The target is a bacterial protein containing a cold-shock domain (CSD), with this sequence: MPKGTIRRLMDRGFGFIKTEQEEDLFFHRNDIEGVEFNSLNEGQEVEFERGQGRDGRPAAVKVRLAQPEGE

The starting binder is an antibody Fv, with these heavy and light chains: VH: EVQLVQSGAEVKKPGSSVKVSCKASGGTSSYILTSWVRQAPGQGLEWMGAIVPTLGYLNYAQKFQGRVTITADESTSTAYMELSSLRSEDTAVYYCARKVLGKRGTTYWGQGTLVTVSS VL: NFMLTQPHSVSESPGKTVTISCTRSSGNIRRKSVQWYQQRPGSAPTTVIYENNQRPSGVPDRFSGSIDSSSNSASLTISGLKTEDEADYYCQSSDNSSDDTVFGGGTKLTVL

Modelled complex:
Amino acid sequence: MPKGTIRRLMDRGFGFIKTEQEEDLFFHRNDIEGVEFNSLNEGQEVEFERGQGRDGRPAAVKVRLAQPEGE
Amino acid sequence: EVQLVQSGAEVKKPGSSVKVSCKASGGTSSYILTSWVRQAPGQGLEWMGAIVPTLGYLNYAQKFQGRVTITADESTSTAYMELSSLRSEDTAVYYCARKVLGKRGTTYWGQGTLVTVSS
Amino acid sequence: NFMLTQPHSVSESPGKTVTISCTRSSGNIRRKSVQWYQQRPGSAPTTVIYENNQRPSGVPDRFSGSIDSSSNSASLTISGLKTEDEADYYCQSSDNSSDDTVFGGGTKLTVL
Repeated sequence: MPKGTIRRLMDRGFGFIKTEQEEDLFFHRNDIEGVEFNSLNEGQEVEFERGQGRDGRPAAVKVRLAQPEGE
Repeated sequence: EVQLVQSGAEVKKPGSSVKVSCKASGGTSSYILTSWVRQAPGQGLEWMGAIVPTLGYLNYAQKFQGRVTITADESTSTAYMELSSLRSEDTAVYYCARKVLGKRGTTYWGQGTLVTVSS
Repeated sequence: NFMLTQPHSVSESPGKTVTISCTRSSGNIRRKSVQWYQQRPGSAPTTVIYENNQRPSGVPDRFSGSIDSSSNSASLTISGLKTEDEADYYCQSSDNSSDDTVFGGGTKLTVL
């Protein structure tokens, strides 16, 4: 599962995920699973899939908080 | 390094408006957050609002809601801040500050624009 | 809807270390990143720390930033003080429920 760190959250319901790539990956609140956008914090680790936003630009989809691996 | 150049100092009468410009050198297509911050003489920094044109994002501080208008012209890499109904307490240095969202990096500041409101 | 509280002034001798605190009045300080700006007299602010503890290119490594969750505060630490470090320092963060930017009141650093 691709992982990254939330670099920035914007109140219009979008944010940016820091990955190993130089440019961050954009995401919209509608592409979050298992949590509310307003409960997210900058610096949190997330898992995601690469996809496209509504405008066809690269974006993270199925974004969720990274689980500490118990196993 | 990004350079931000602001328009020159202005002297204004109470009740009038001022429009300050902020031009970035070497404009690129990106998610660019431009913020406006002012500093009255001997005082701290006070945030006024911000714009990200490519995202349709516009946010004004409650204190300035209704008096401030922030716009941008992406073709010239220039942002504008207009403050209306000027009062003597609006005398300040007005700064623009720019950050590229979605990349590692810092905020760069313009040189500041002194606006003096005198009766 | 919060405040960032800084000491009004701090002073210390050249070569020594100072720490400037920045306490967030409500909401978890870790939720939104903290930036630190230096402003010398007559000049525009410049960034010395961003994203809690990152230094921009050109900022000496004697500048460092940290977060203390238990006191809900951020700190700017300057070691090896030089007379050129005499300036005002501002912390900055954002509202947890909006993007409104909030600055601390500023700290005047005097290097005696």

Binder residues carry the prefix H: or L: for the heavy or light chain, and target residues have no prefix. Numbering runs sequentially along each chain, without an antibody scheme. Every structure and binding outcome here is computed, and none has been measured.

The site centers on target strands that display the hydrophobic M10, F14 and F16 beside the basic R7 and R8. The surrounding loops supply the acidic D11, E23, D24 and E42. In the starting model, the heavy chain covers the phenylalanines, while the light chain meets R7, D11 and the stretch from N38 to E42. Each mutant is built on, and compared with, the best design so far, called the template.

What does H:L101->Y do in CDR-H3? Predicted affinity is much higher, and this mutant becomes the template. The leucine rests against R8, M10 and F16. Tyrosine gives up M10 but keeps the other two, extends to R7 and D24, and takes over from H:G102 a backbone hydrogen bond with D24. Nearby, E23 loses its salt bridge to H:K103 and gains hydrogen bonds to H:S30, while H:L55 settles against F16. A broad ring with a polar tip probably suits this patch, where a phenylalanine lies among charged side chains.

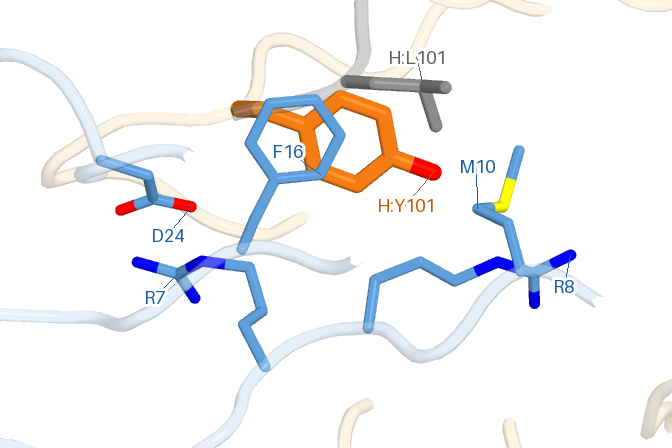
H:L101->Y is shown with the old side chain in gray, the new one in orange, and target residues R7, R8, M10, F16 and D24 in blue. The close-ups each come from a single predicted structure, whose polar contacts are dashed; the discussion ignores those that don't recur across predictions.

How does L:K32->P fare in CDR-L1? It is predicted to be strongly deleterious. The lysine lies along L9 and E42 and donates a hydrogen bond to the L9 backbone, whereas proline only grazes E42. The neighboring L:R31 also loses its packing against N38 and its backbone hydrogen bond with E42. Proline lacks lysine's reach and restricts the backbone, so it may disturb the loop as well as remove contacts.

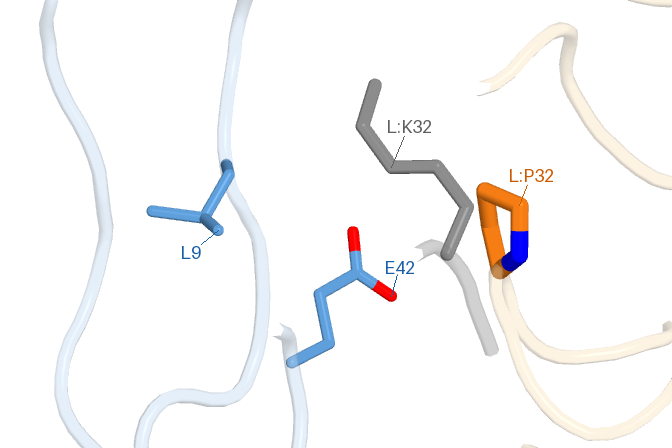
L:K32->P is shown beside target residues L9 and E42.

What about L:D99->Y in CDR-L3? This replacement is computed to be unfavorable. The aspartate sits against M10 and D11 and accepts a hydrogen bond from the D11 backbone, despite the closeness of the two negative charges. Tyrosine removes that charge pairing and reaches L9, but the hydrogen bond disappears, as does the packing of L:K32 against L9. The extra bulk apparently does not make up for what is displaced.

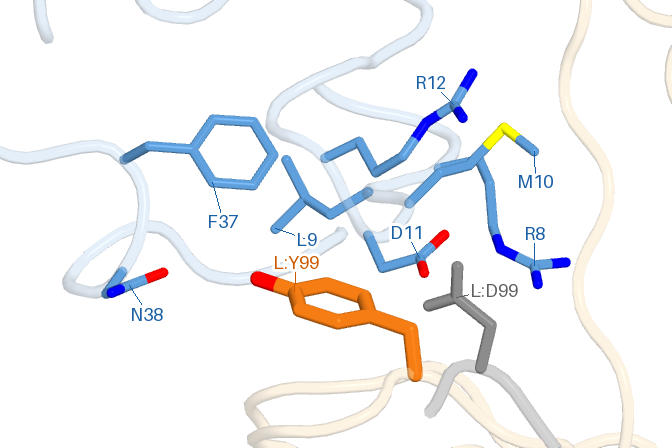
L:D99->Y is shown among target residues R8 to R12, F37 and N38.

What happens when H:Y57->W in CDR-H2 is combined with H:Y101->R and L:D99->R? Predicted affinity is much lower. In the template, H:Y57 covers M10, R12 and F14, H:Y101 spans R7, R8, F16 and D24, and L:D99 holds the D11 backbone. The mutant cannot be placed reliably on the target, so there are no new contacts to interpret, and the loss cannot be assigned to any one replacement.

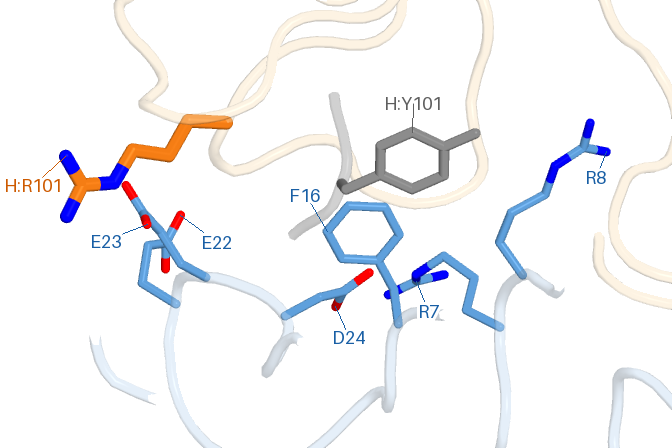
H:Y101->R is shown with the mutant laid onto the template's pose, near target residues R7, R8, F16 and E22 to D24.

Does L:N96->S in CDR-L3 make a difference? It is predicted to be deleterious. Neither side chain keeps a steady hold on the target. Elsewhere, L:K32 gains a salt bridge to E42 and stops packing against L9, but that exchange does not clearly explain the result.

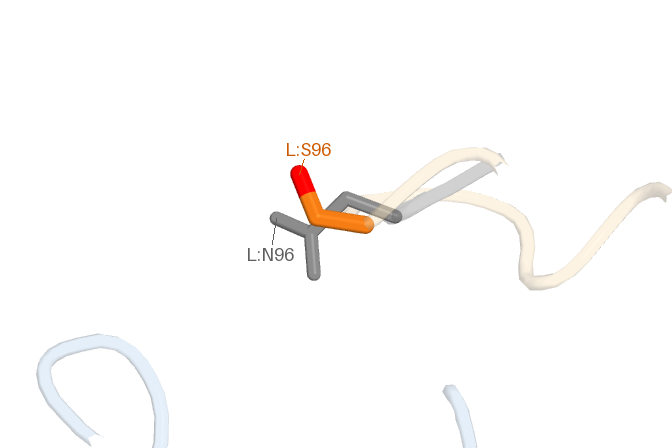
L:N96->S is shown with no target residue close enough to draw.

And H:K99->I in CDR-H3? Predicted affinity is higher, so the replacement joins the template. The lysine places a positive charge near R7, which is also positive. Isoleucine makes no lasting contact with the target, and the only other change is that L:E51 no longer packs against R7. The likeliest source of the gain is relief from charge repulsion.

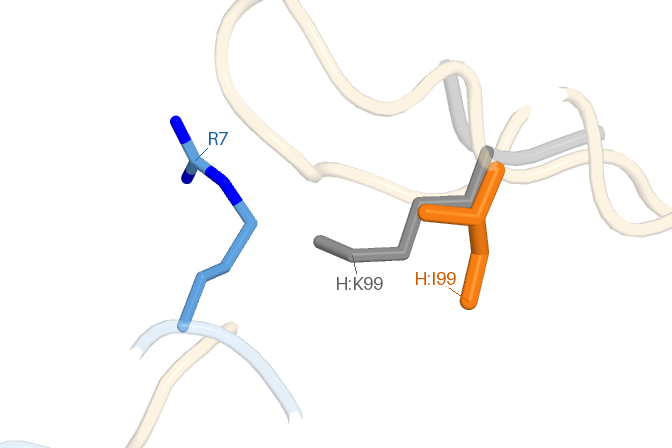
H:K99->I is shown near target residue R7.

What comes of making H:S30->T, H:G102->N and L:R30->K together? The combination is computed to be favorable, and all three are carried forward. In CDR-H1, threonine preserves serine's hydrogen bonds to E23 and, with an extra methyl group, also rests against R57. In CDR-H3, the backbone hydrogen bond at position 102 switches from D24 to R7, while H:K103 loses its own bond to R7. In CDR-L1, lysine skims N41 and E42 just as arginine does. Farther off, L:E51 gains a salt bridge to K18 and L:S94 loses a hydrogen bond to R8. No replacement is tested alone, so the credit belongs to the set.

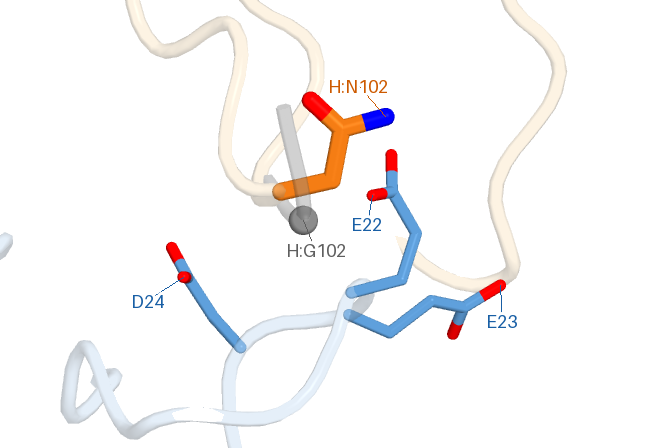
H:G102->N is shown beside target residues E22, E23 and D24.

How does the trio of H:Y57->I, H:Y101->H and L:D95->H compare? It is computed to be strongly unfavorable. Isoleucine at H:57 retains F14 but lets go of M10 and R12. Histidine at H:101 still meets R8, F16 and D24, yet it loses R7 and the hydrogen bond that tyrosine makes to R8 in this template. At L:95 in CDR-L3, a glancing contact with D11 vanishes. Shrinking two interface tyrosines is a plausible cause, although the three effects cannot be separated.

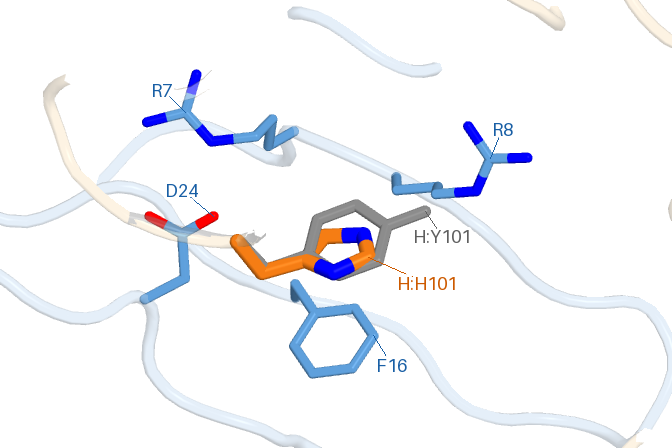
H:Y101->H is shown with target residues R7, R8, F16 and D24.

What if H:T54->V, L:R31->G and L:K32->R arrive together? Predicted affinity is lower. Valine in CDR-H2 loses the backbone hydrogen bond to R57. The long L:R31 side chain lies against L9 and N38, pairs with D11, and hydrogen bonds to the backbones of F37, N38 and L40. Glycine keeps only the main-chain bond with E42. Arginine at L:32 trades lysine's salt bridge to D11 for one to E42 and drops the bond to the L9 backbone. Removing the L:R31 network looks the most costly, though this mutant does not isolate it.

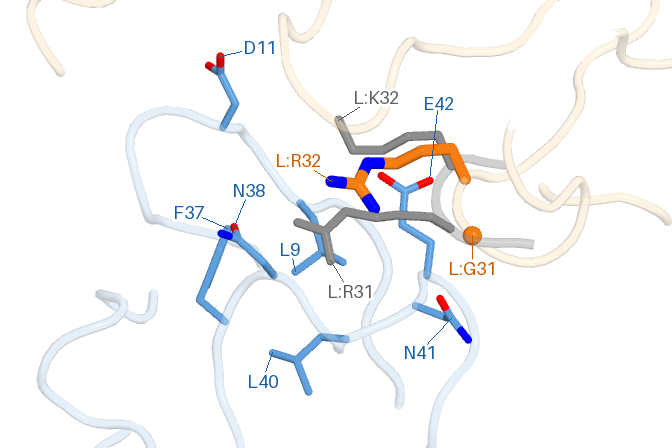
L:R31->G and L:K32->R are shown with target residues L9, D11, F37, N38 and L40 to E42.

What does H:Y101->L, a return to the starting residue, do in this template? The reversal is predicted to be strongly deleterious. Leucine still touches R8 and F16 but no longer reaches R7 or D24. The backbone bond with D24 passes to H:N102, and H:T30 loses its hydrogen bonds to E23. This largely mirrors the first mutant, suggesting that tyrosine both fills the site and helps set how the neighboring loops sit.

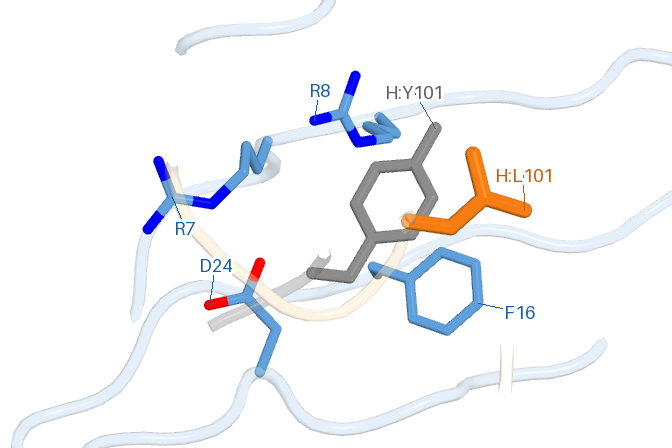
H:Y101->L is shown against target residues R7, R8, F16 and D24.

How does the design respond to L:S97->K in CDR-L3? The replacement is predicted to be neutral, and the template keeps its serine. Both residues only brush D11. Lysine could in principle pair with that aspartate, but no salt bridge forms in the model.

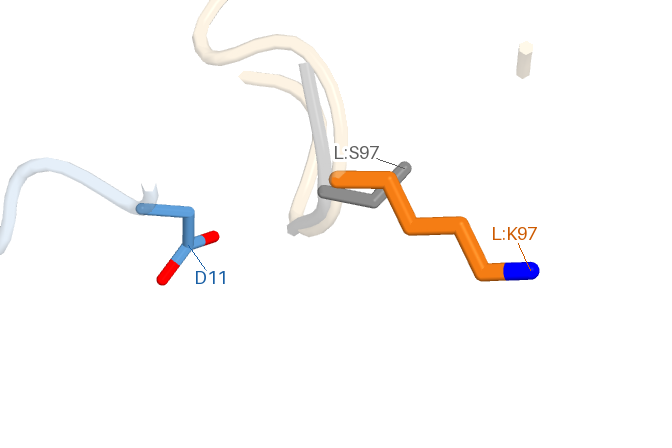
L:S97->K is shown near target residue D11.

What is the effect of H:N102->Y? Predicted affinity is lower. Asparagine at this position has a backbone hydrogen bond to R7, while tyrosine instead lies against E22 and E23 and hydrogen bonds to E22. H:K103 picks up the bond to R7 but loses its contacts with E20 and Q21, and the salt bridge between L:E51 and K18 breaks. The larger ring seems to win its contacts at its neighbors' expense.

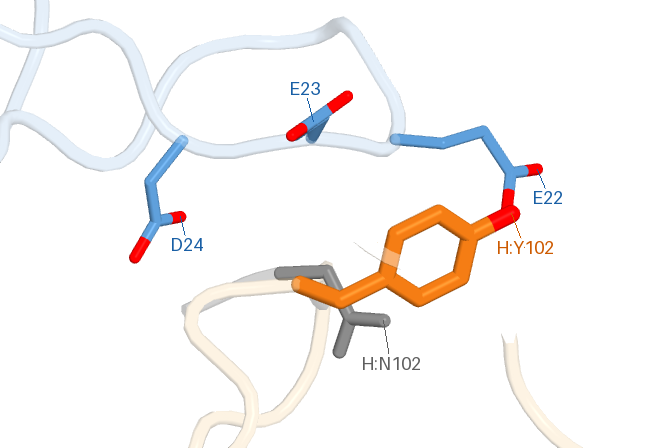
H:N102->Y is shown alongside target residues E22, E23 and D24.

Where does H:Y101->P leave the design? Its predicted affinity is far lower than the template's. Proline keeps contact with F16 and D24, including the backbone hydrogen bond, but loses R7 and R8 altogether. H:T54 also loses its bond to R57. Like leucine and histidine, proline fails to reach R7, which supports the idea that this position needs to span the whole patch.

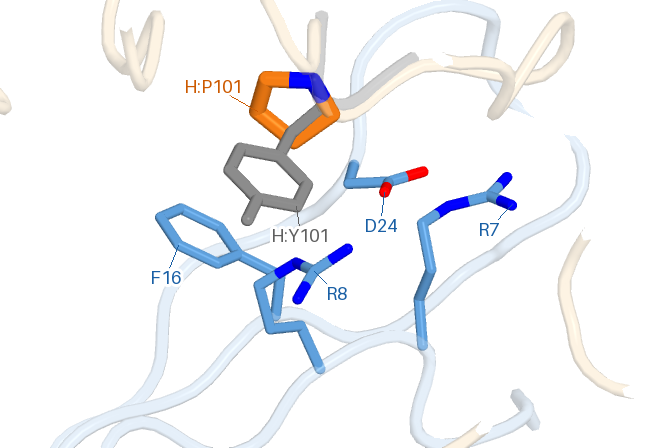
H:Y101->P is shown with target residues R7, R8, F16 and D24.

What follows from L:D99->E, which lengthens the acid by one carbon? It is computed to be unfavorable. Glutamate keeps the packing against M10 and D11 and the hydrogen bond to the D11 backbone, and its charge is no longer close to that of D11. These contacts do not account for the drop.

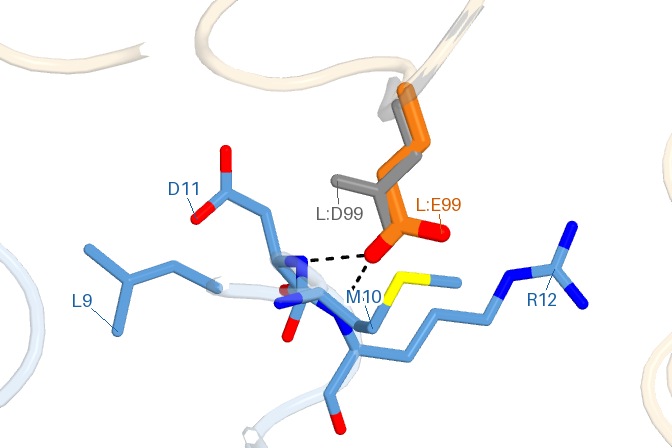
L:D99->E is shown beside target residues L9, M10, D11 and R12.

How does L:D99->V behave? It is predicted to be deleterious. Valine's side chain cannot hydrogen bond, and it loses M10 and scarcely meets D11, although H:Y57 gains contacts with D11. Since tyrosine and glutamate also fall short, aspartate's combination of short reach and hydrogen bonding may be what fits here.

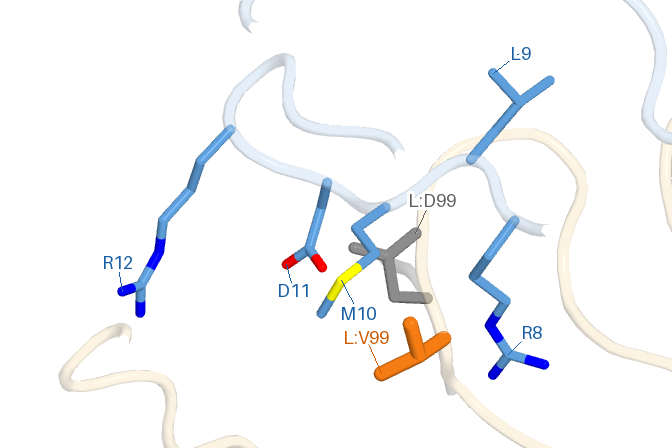
L:D99->V is shown with target residues R8 to R12.

The best design overall carries H:S30->T, H:K99->I, H:L101->Y, H:G102->N and L:R30->K. Its interface is modeled with confidence, and its predicted affinity is much higher than that of the starting binder.

Its sequence is: VH: EVQLVQSGAEVKKPGSSVKVSCKASGGTSTYILTSWVRQAPGQGLEWMGAIVPTLGYLNYAQKFQGRVTITADESTSTAYMELSSLRSEDTAVYYCARIVYNKRGTTYWGQGTLVTVSS VL: NFMLTQPHSVSESPGKTVTISCTRSSGNIKRKSVQWYQQRPGSAPTTVIYENNQRPSGVPDRFSGSIDSSSNSASLTISGLKTEDEADYYCQSSDNSSDDTVFGGGTKLTVL

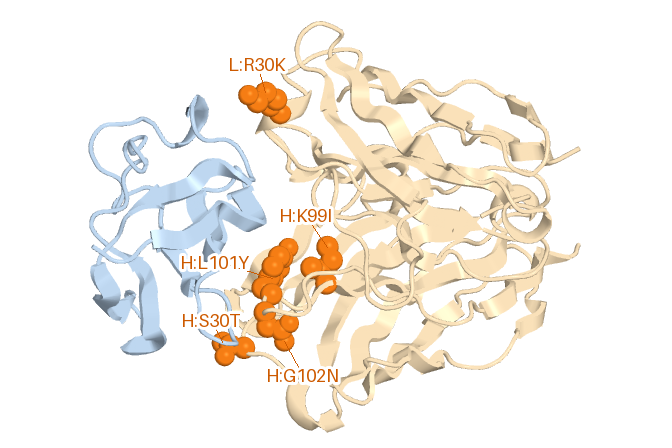
The whole final complex is shown with the target in pale blue, the binder in pale orange, and the side chains that differ from the start as orange spheres.

Against this target, the predictions most clearly favor tyrosine at H:101, where one side chain spans R7, R8, F16 and D24. Around it, the aromatic and hydrophobic H:Y31, H:L55 and H:Y57 cover M10, F14, F16 and F26, though none of them is varied alone. Near the positive R7, the models prefer an uncharged isoleucine to lysine at H:99, while the acidic L:E51 pairs with R7 and K18. H:T30, H:N102 and L:K30 are favored as a group.

On the light-chain side, the predictions favor keeping the long, basic L:R31 and L:K32, which reach D11 and the target's backbone, along with the short acid L:D99. L:N96 is also preferred to serine, despite having no steady contact. They argue against smaller residues at H:101, proline at L:32, a bulky ring at H:102, and tyrosine, glutamate or valine at L:99. A nearby like charge is not enough reason to replace a residue: removing one is predicted to help at H:99, where lysine makes no other contact, but to hurt at L:99, where aspartate also packs and hydrogen bonds.